Residue swaps in a minibinder against the toxin CcdB

Target, CcdB from Alphaproteobacteria: MAALDIHANPEPRTRGAMPYVIELQANLLSDLNTRLVAPLAPARLYKGAIPHLNPVIDIAGEPHVLLTHQMAALPARLFAAPPVANAEEHRYEIVAAVDFLVTGI

Starting binder, 84 residues: NHLIRLLAEMTEEQLREVLYDSMESVYEEAVEKGEDPVAALRKFLDEMKAEIEEWRAEGGDEKQYEMLMKTLEEVFDEFMKKIQ

Co-folded model of the target and the binder:
Amino acid sequence: MAALDIHANPEPRTRGAMPYVIELQANLLSDLNTRLVAPLAPARLYKGAIPHLNPVIDIAGEPHVLLTHQMAALPARLFAAPPVANAEEHRYEIVAAVDFLVTGI
Amino acid sequence: NHLIRLLAEMTEEQLREVLYDSMESVYEEAVEKGEDPVAALRKFLDEMKAEIEEWRAEGGDEKQYEMLMKTLEEVFDEFMKKIQ
Repeated sequence: MAALDIHANPEPRTRGAMPYVIELQANLLSDLNTRLVAPLAPARLYKGAIPHLNPVIDIAGEPHVLLTHQMAALPARLFAAPPVANAEEHRYEIVAAVDFLVTGI
Repeated sequence: NHLIRLLAEMTEEQLREVLYDSMESVYEEAVEKGEDPVAALRKFLDEMKAEIEEWRAEGGDEKQYEMLMKTLEEVFDEFMKKIQ
């Protein structure tokens, strides 16, 4: 199953616009030296969320838009610090968004 | 590329807030690594300008381009004064 752990965005230059990233990679694959992540932008800052593709995740009392289409692989060492949240309650929406990105269905 | 598209859709007030937060993050990371934070901020400014230029060359809106460049320079100048 995907980890769905939410971390502070490790890239300082984009952290103002996208304060968090979410791990989409399965826990079983945690021995790989990369992590597949997608950024989260505060809903107040993001226009044009696409239904099914860009679900909303509550983080620290604020809604964030998952930018599923901006997935990237980052070095695993960037995620050594404990996660700040977990999106398990949104698992089905997130998995459906990834399915939609890949298949269009 | 997607960063600039996101920034271009913001209000000027939102853009100022986001750019300031980014500069704070760049400053703090440089200090934590024992690097020159002023050099890191200058590099950030130059990289952002280059990305905005690329976005404009790819068809970005001229009004949004002007707002992005103006706001970036203003926030950079304000941040630099604060850390003096």

The site centers on two stretches of the target: a short helix from Pro12 to Ala17 and a loop from Arg44 to Lys47. The binder's helix 2 spans both, helix 1 reaches the target's Thr14, Tyr46 and Gln70, and helix 3 meets its Arg13. All structures and effects here are computed, coming from a model's assessment of the predicted interface and not from experiment. Each trial is compared with the current lead, initially the starting binder, and swaps always refer to binder positions.

1. S22R/E29R ranks far worse. In the current lead, Ser22 hydrogen-bonds to the target backbone at Arg13 and Gly16, and Glu29 rests against the target's Pro12. The variant cannot be placed reliably. Two long cations on helix 2 may be too bulky here, or be repelled by the target's Arg13 and Arg15.

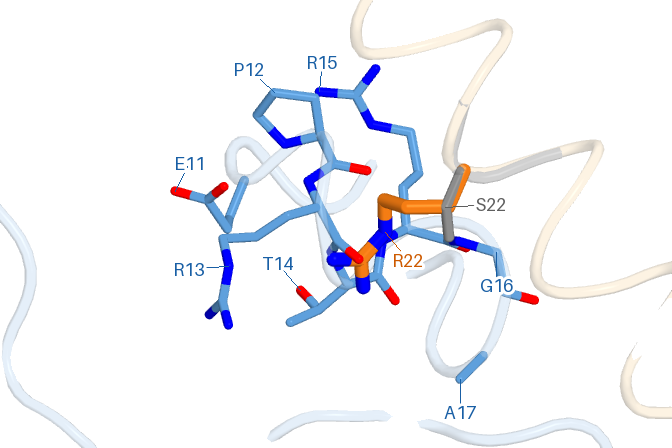
S22R overlaid on the earlier pose near target residues Arg13 and Gly16, with the old side chain gray, the new one orange and the target blue. In every panel, a dashed line is a polar contact in that particular model; the text goes by what most predictions agree on, which may be fewer bonds.

2. E17S/E51I is predicted to be strongly deleterious. Glu17 on helix 2 forms a salt bridge with the target's Arg44, and Glu51 on helix 3 forms one with its Arg13. Neither replacement is charged, which plausibly explains why no convincing complex emerges.

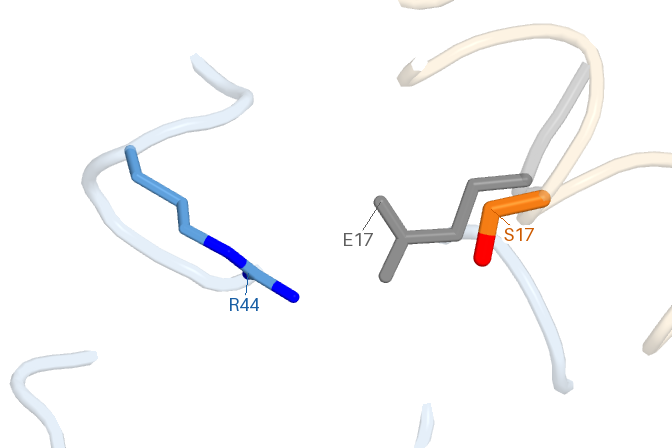
E17S beside the target's Arg44.

3. E17D/E51V also ranks far worse, and its placement is uncertain. Aspartate keeps the charge facing the target's Arg44 but has a shorter reach, while valine cannot pair with Arg13. Losing Glu51 could account for both this result and the previous one, so aspartate itself remains an open question.

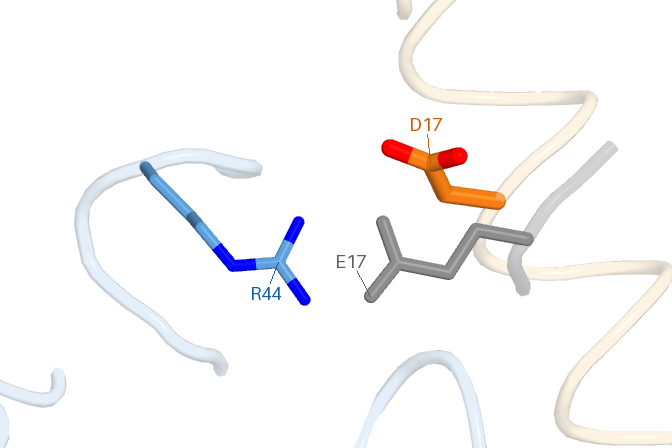
E17D beside the target's Arg44.

4. With L6W/E9W, the ranking drops sharply. On helix 1, Leu6 touches the target's Tyr46 and Glu9 grazes its Lys47. Two tryptophans about a turn apart may be more than this face can hold, though there is no dependable pose to confirm it.

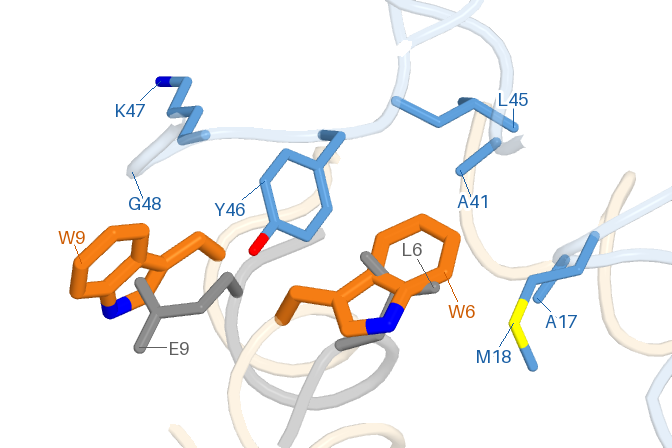
L6W/E9W near the target's Leu45, Tyr46 and Lys47.

5. E17I/V18I ranks much worse, with no trustworthy binding mode. Glu17 gives up the charge that pairs with the target's Arg44. Val18, which sits against the target's Gly16, Ala17 and Leu45, grows by a carbon in what may already be a snug spot.

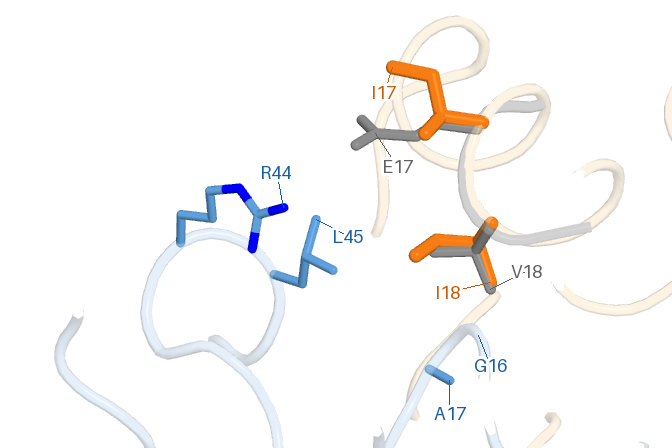
E17I/V18I with target residues Gly16, Ala17, Arg44 and Leu45.

6. Q14K/E17L is predicted to be highly deleterious. Gln14 on helix 2 hydrogen-bonds to the backbone of the target's Arg44 and leans on Leu45. The swaps add a positive charge and remove a negative one beside an already positive loop, a likely reason the model cannot settle on a complex.

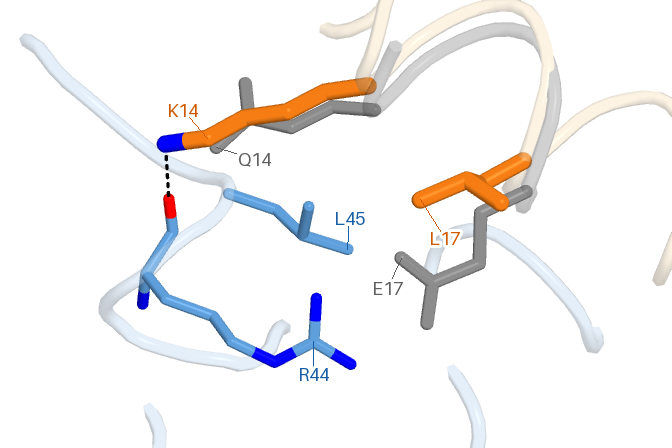
Q14K/E17L facing the target's Arg44 and Leu45.

7. L3I/E9L ranks worse. Ile3 meets the target's Thr14 as leucine did, Leu9 lies more fully against its Lys47, and the binder's Val26 picks up Arg13. These contacts do not explain the decline. Isoleucine's lower helix propensity or the lost charge near Lys47 might contribute.

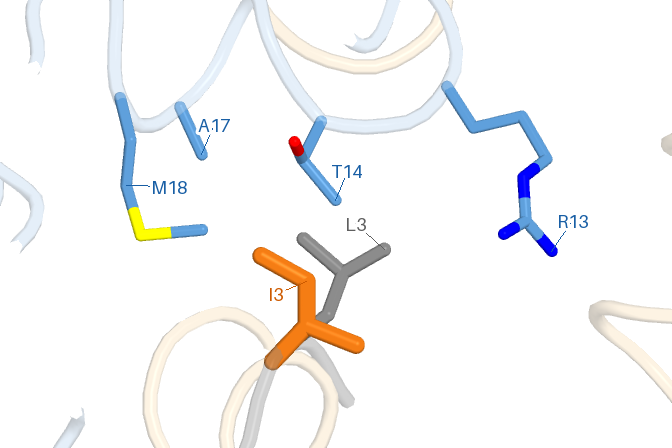
L3I near the target's Thr14, Ala17 and Met18.

8. For S25D/V26Y, the predicted effect is strongly deleterious. Both helix 2 residues lie against the target's Pro12, and Ser25 also touches Arg15. The variant's position is unresolved, but a charged group and a large ring may fit poorly where the helix passes close to the proline.

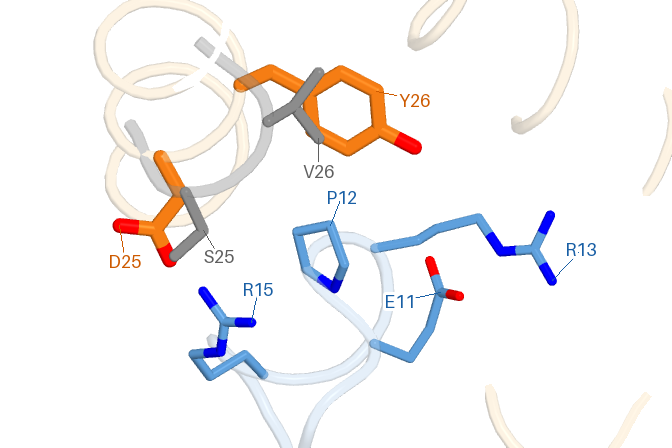
S25D/V26Y around the target's Pro12 and Arg15.

9. L6F/M10L ranks far better and becomes the current lead. Where Leu6 touched only the target's Tyr46, Phe6 reaches Ala17, Met18, Ala41, Leu45 and Tyr46. Leu10, in the loop after helix 1, keeps methionine's contact with Leu45. The ring appears to fill a hydrophobic hollow between the target's helix and loop, although the gain belongs to the two swaps together.

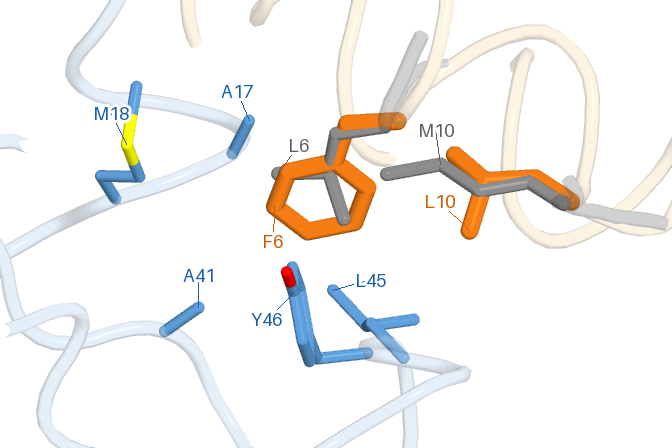
L6F/M10L among target residues Ala17, Met18, Ala41, Leu45 and Tyr46.

10. S22N/E29D ranks worse than this new lead. Asn22 still hydrogen-bonds to the target backbone at Arg13 and Gly16, and Asp29 still touches Pro12. With the same partners retained, the cause is unclear, though both new residues are relatively poor helix formers.

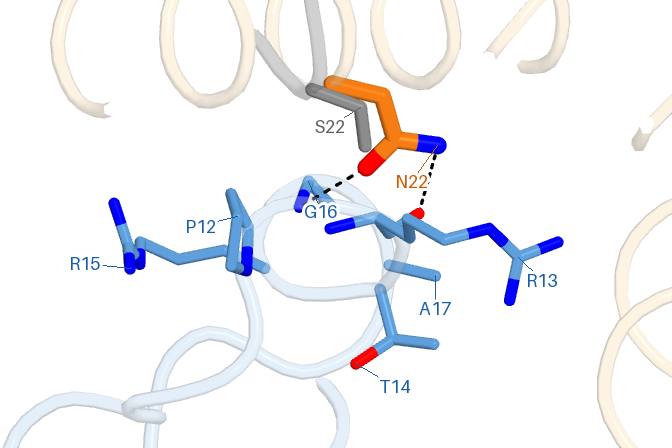
S22N beside the target's Arg13 and Gly16.

11. F6D/L10N is predicted to be severely deleterious. Of the ring's target partners, Asp6 retains only Tyr46. Asn10 trades side-chain packing against Leu45 for a hydrogen bond to its backbone. Elsewhere, the binder's Val18 gains contact with Leu45, while Leu3 loses Thr14. Polar groups seem a poor substitute for nonpolar bulk on this patch.

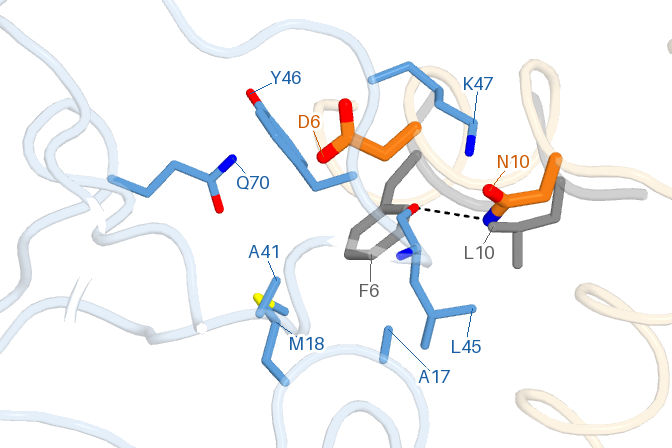
F6D/L10N with target residues Ala17, Met18, Ala41, Leu45 and Tyr46.

12. L7F/S25R ranks far worse and yields no credible docking. Leu7 on helix 1 only brushes the target's Ala17, so a ring there might disturb the binder's own packing. Arginine at 25 would bring bulk next to the target's Pro12 and a like charge next to Arg15.

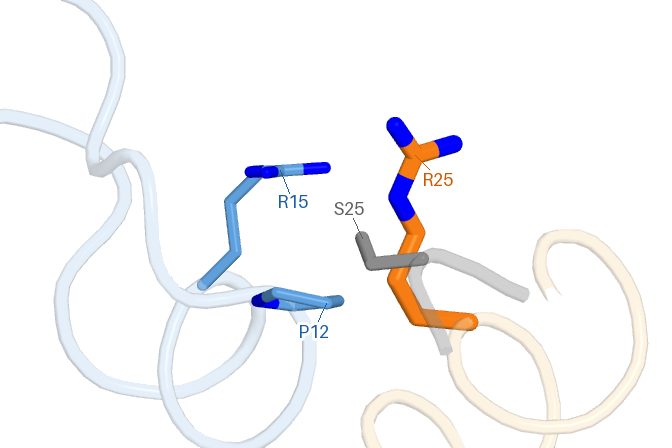
S25R next to the target's Pro12 and Arg15.

13. The ranking falls steeply with L3F/E17F. Phe3 keeps the target's Thr14 and adds Met18, but Phe17 loses the Arg44 salt bridge and finds no lasting partner. Farther along helix 2, Ser22 loses its hydrogen bond to the target's Gly16, and Ser25 loses Arg15. This suggests that the helix sits less well, though either swap could be responsible.

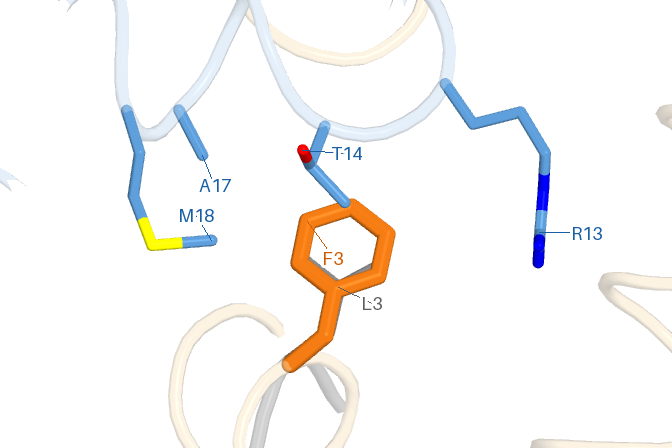
L3F near the target's Thr14 and Met18.

14. L7V/V26Q is predicted to be deleterious. Val7 loses leucine's faint contact with the target's Ala17, while Gln26 keeps Pro12 and also lies against Arg13. The binder's His2 stops packing against the target's Gln70. A small shift of helix 1, or a more polar surface against the proline, could be the cost.

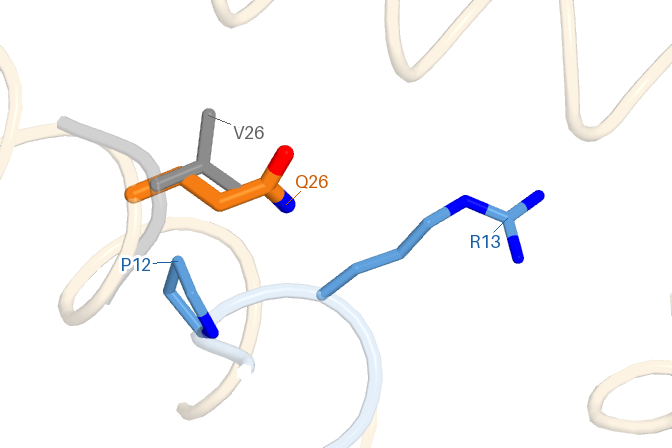
V26Q against the target's Pro12 and Arg13.

15. Q14E/S25A ranks better and takes over as the current lead. Glu14 stays against the target's Leu45 and exchanges the hydrogen bond to the Arg44 backbone for a salt bridge with Lys47. Ala25 keeps serine's contacts with Pro12 and Arg15. An acid suits the positive loop, and alanine is small and favors a helix, so either or both may help.

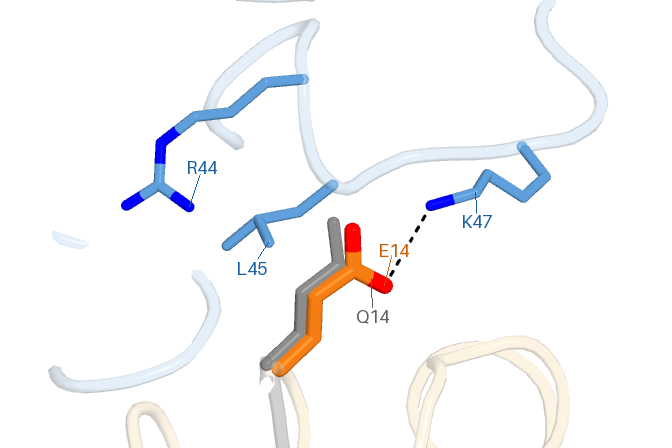
Q14E with the target's Arg44, Leu45 and Lys47.

16. H2F/S22N ranks far worse, leaving the binder without a well-defined position. His2 on helix 1 lies against the target's Gln70, and phenylalanine would offer that amide no hydrogen-bonding partner. S22N kept its backbone bonds in trial 10, which casts suspicion on H2F, but the lead and the accompanying swap both differ.

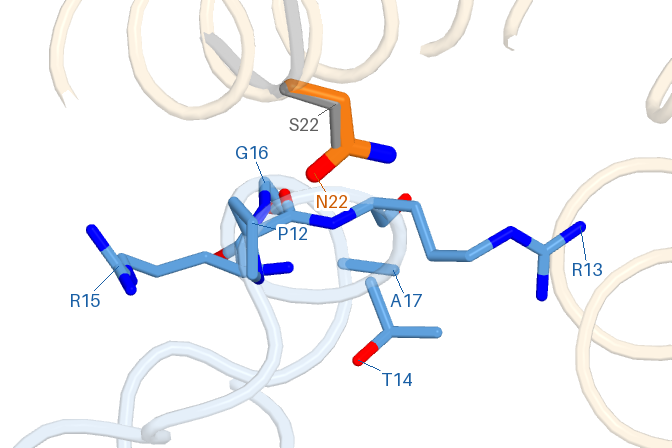
S22N overlaid on the earlier pose near the target's Arg13 and Gly16.

17. M23S/F44Y is predicted to be neutral, so the current lead stays. Position 23 on helix 2 has no persistent target contact as either residue. On helix 3, Tyr44 lies against the target's Arg13 as phenylalanine did, apparently preserving the ring's role beside that cation.

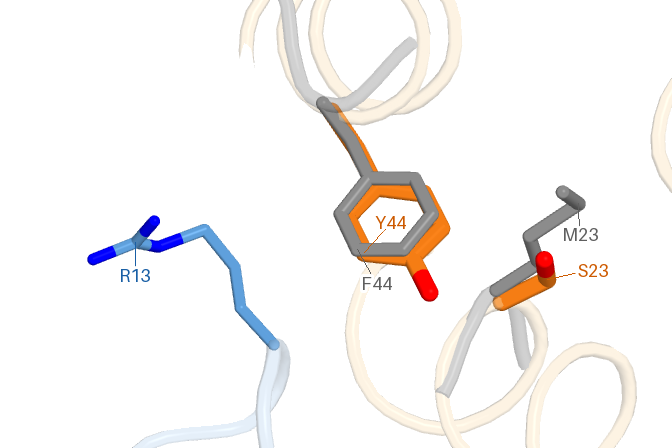
M23S/F44Y with the target's Arg13.

The best design overall is the lead from trial 15, carrying L6F/M10L/Q14E/S25A. It ranks far better than the start, and its interface is predicted with confidence.

Final binder: NHLIRFLAELTEEELREVLYDSMEAVYEEAVEKGEDPVAALRKFLDEMKAEIEEWRAEGGDEKQYEMLMKTLEEVFDEFMKKIQ

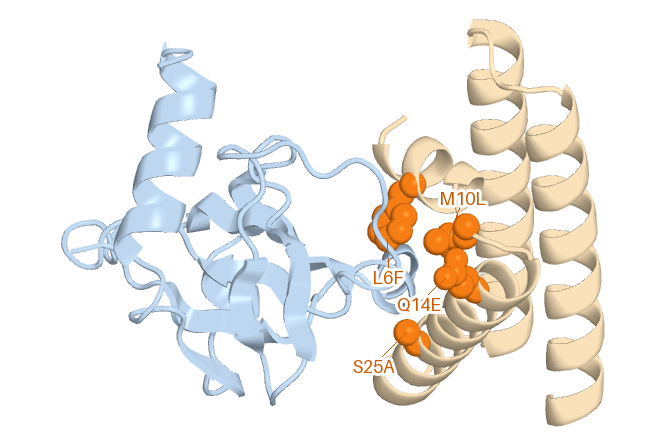
The final complex, with the target pale blue, the binder pale orange and the side chains changed from the start as orange spheres.

The predictions favor a nonpolar center with acids placed around it. Phenylalanine at binder position 6 covers the target's Ala17, Met18, Ala41, Leu45 and Tyr46, supported by Leu10 against Leu45, Leu3 against Thr14 and Val18 against Gly16 and Ala17. His2 meets the target's Gln70. Glutamates at 14 and 17 pair with the target's Lys47 and Arg44, while those at 47 and 51 hold Arg13, alongside phenylalanine or tyrosine at 44. Where helix 2 crosses the target's short helix, compact side chains are favored: Ser22 for the backbone hydrogen bonds, and Ala25 and Val26 against Pro12, with Glu29 just beyond.

The predictions argue against polar residues at 6 and 10, tryptophans at 6 and 9, bulky groups at 22, 25 and 26, added positive charge near the target's arginines, and replacing Glu17 or Glu51. Every trial changes two residues, so these preferences are inferred from pairs, and an added contact alone does not guarantee a better ranking.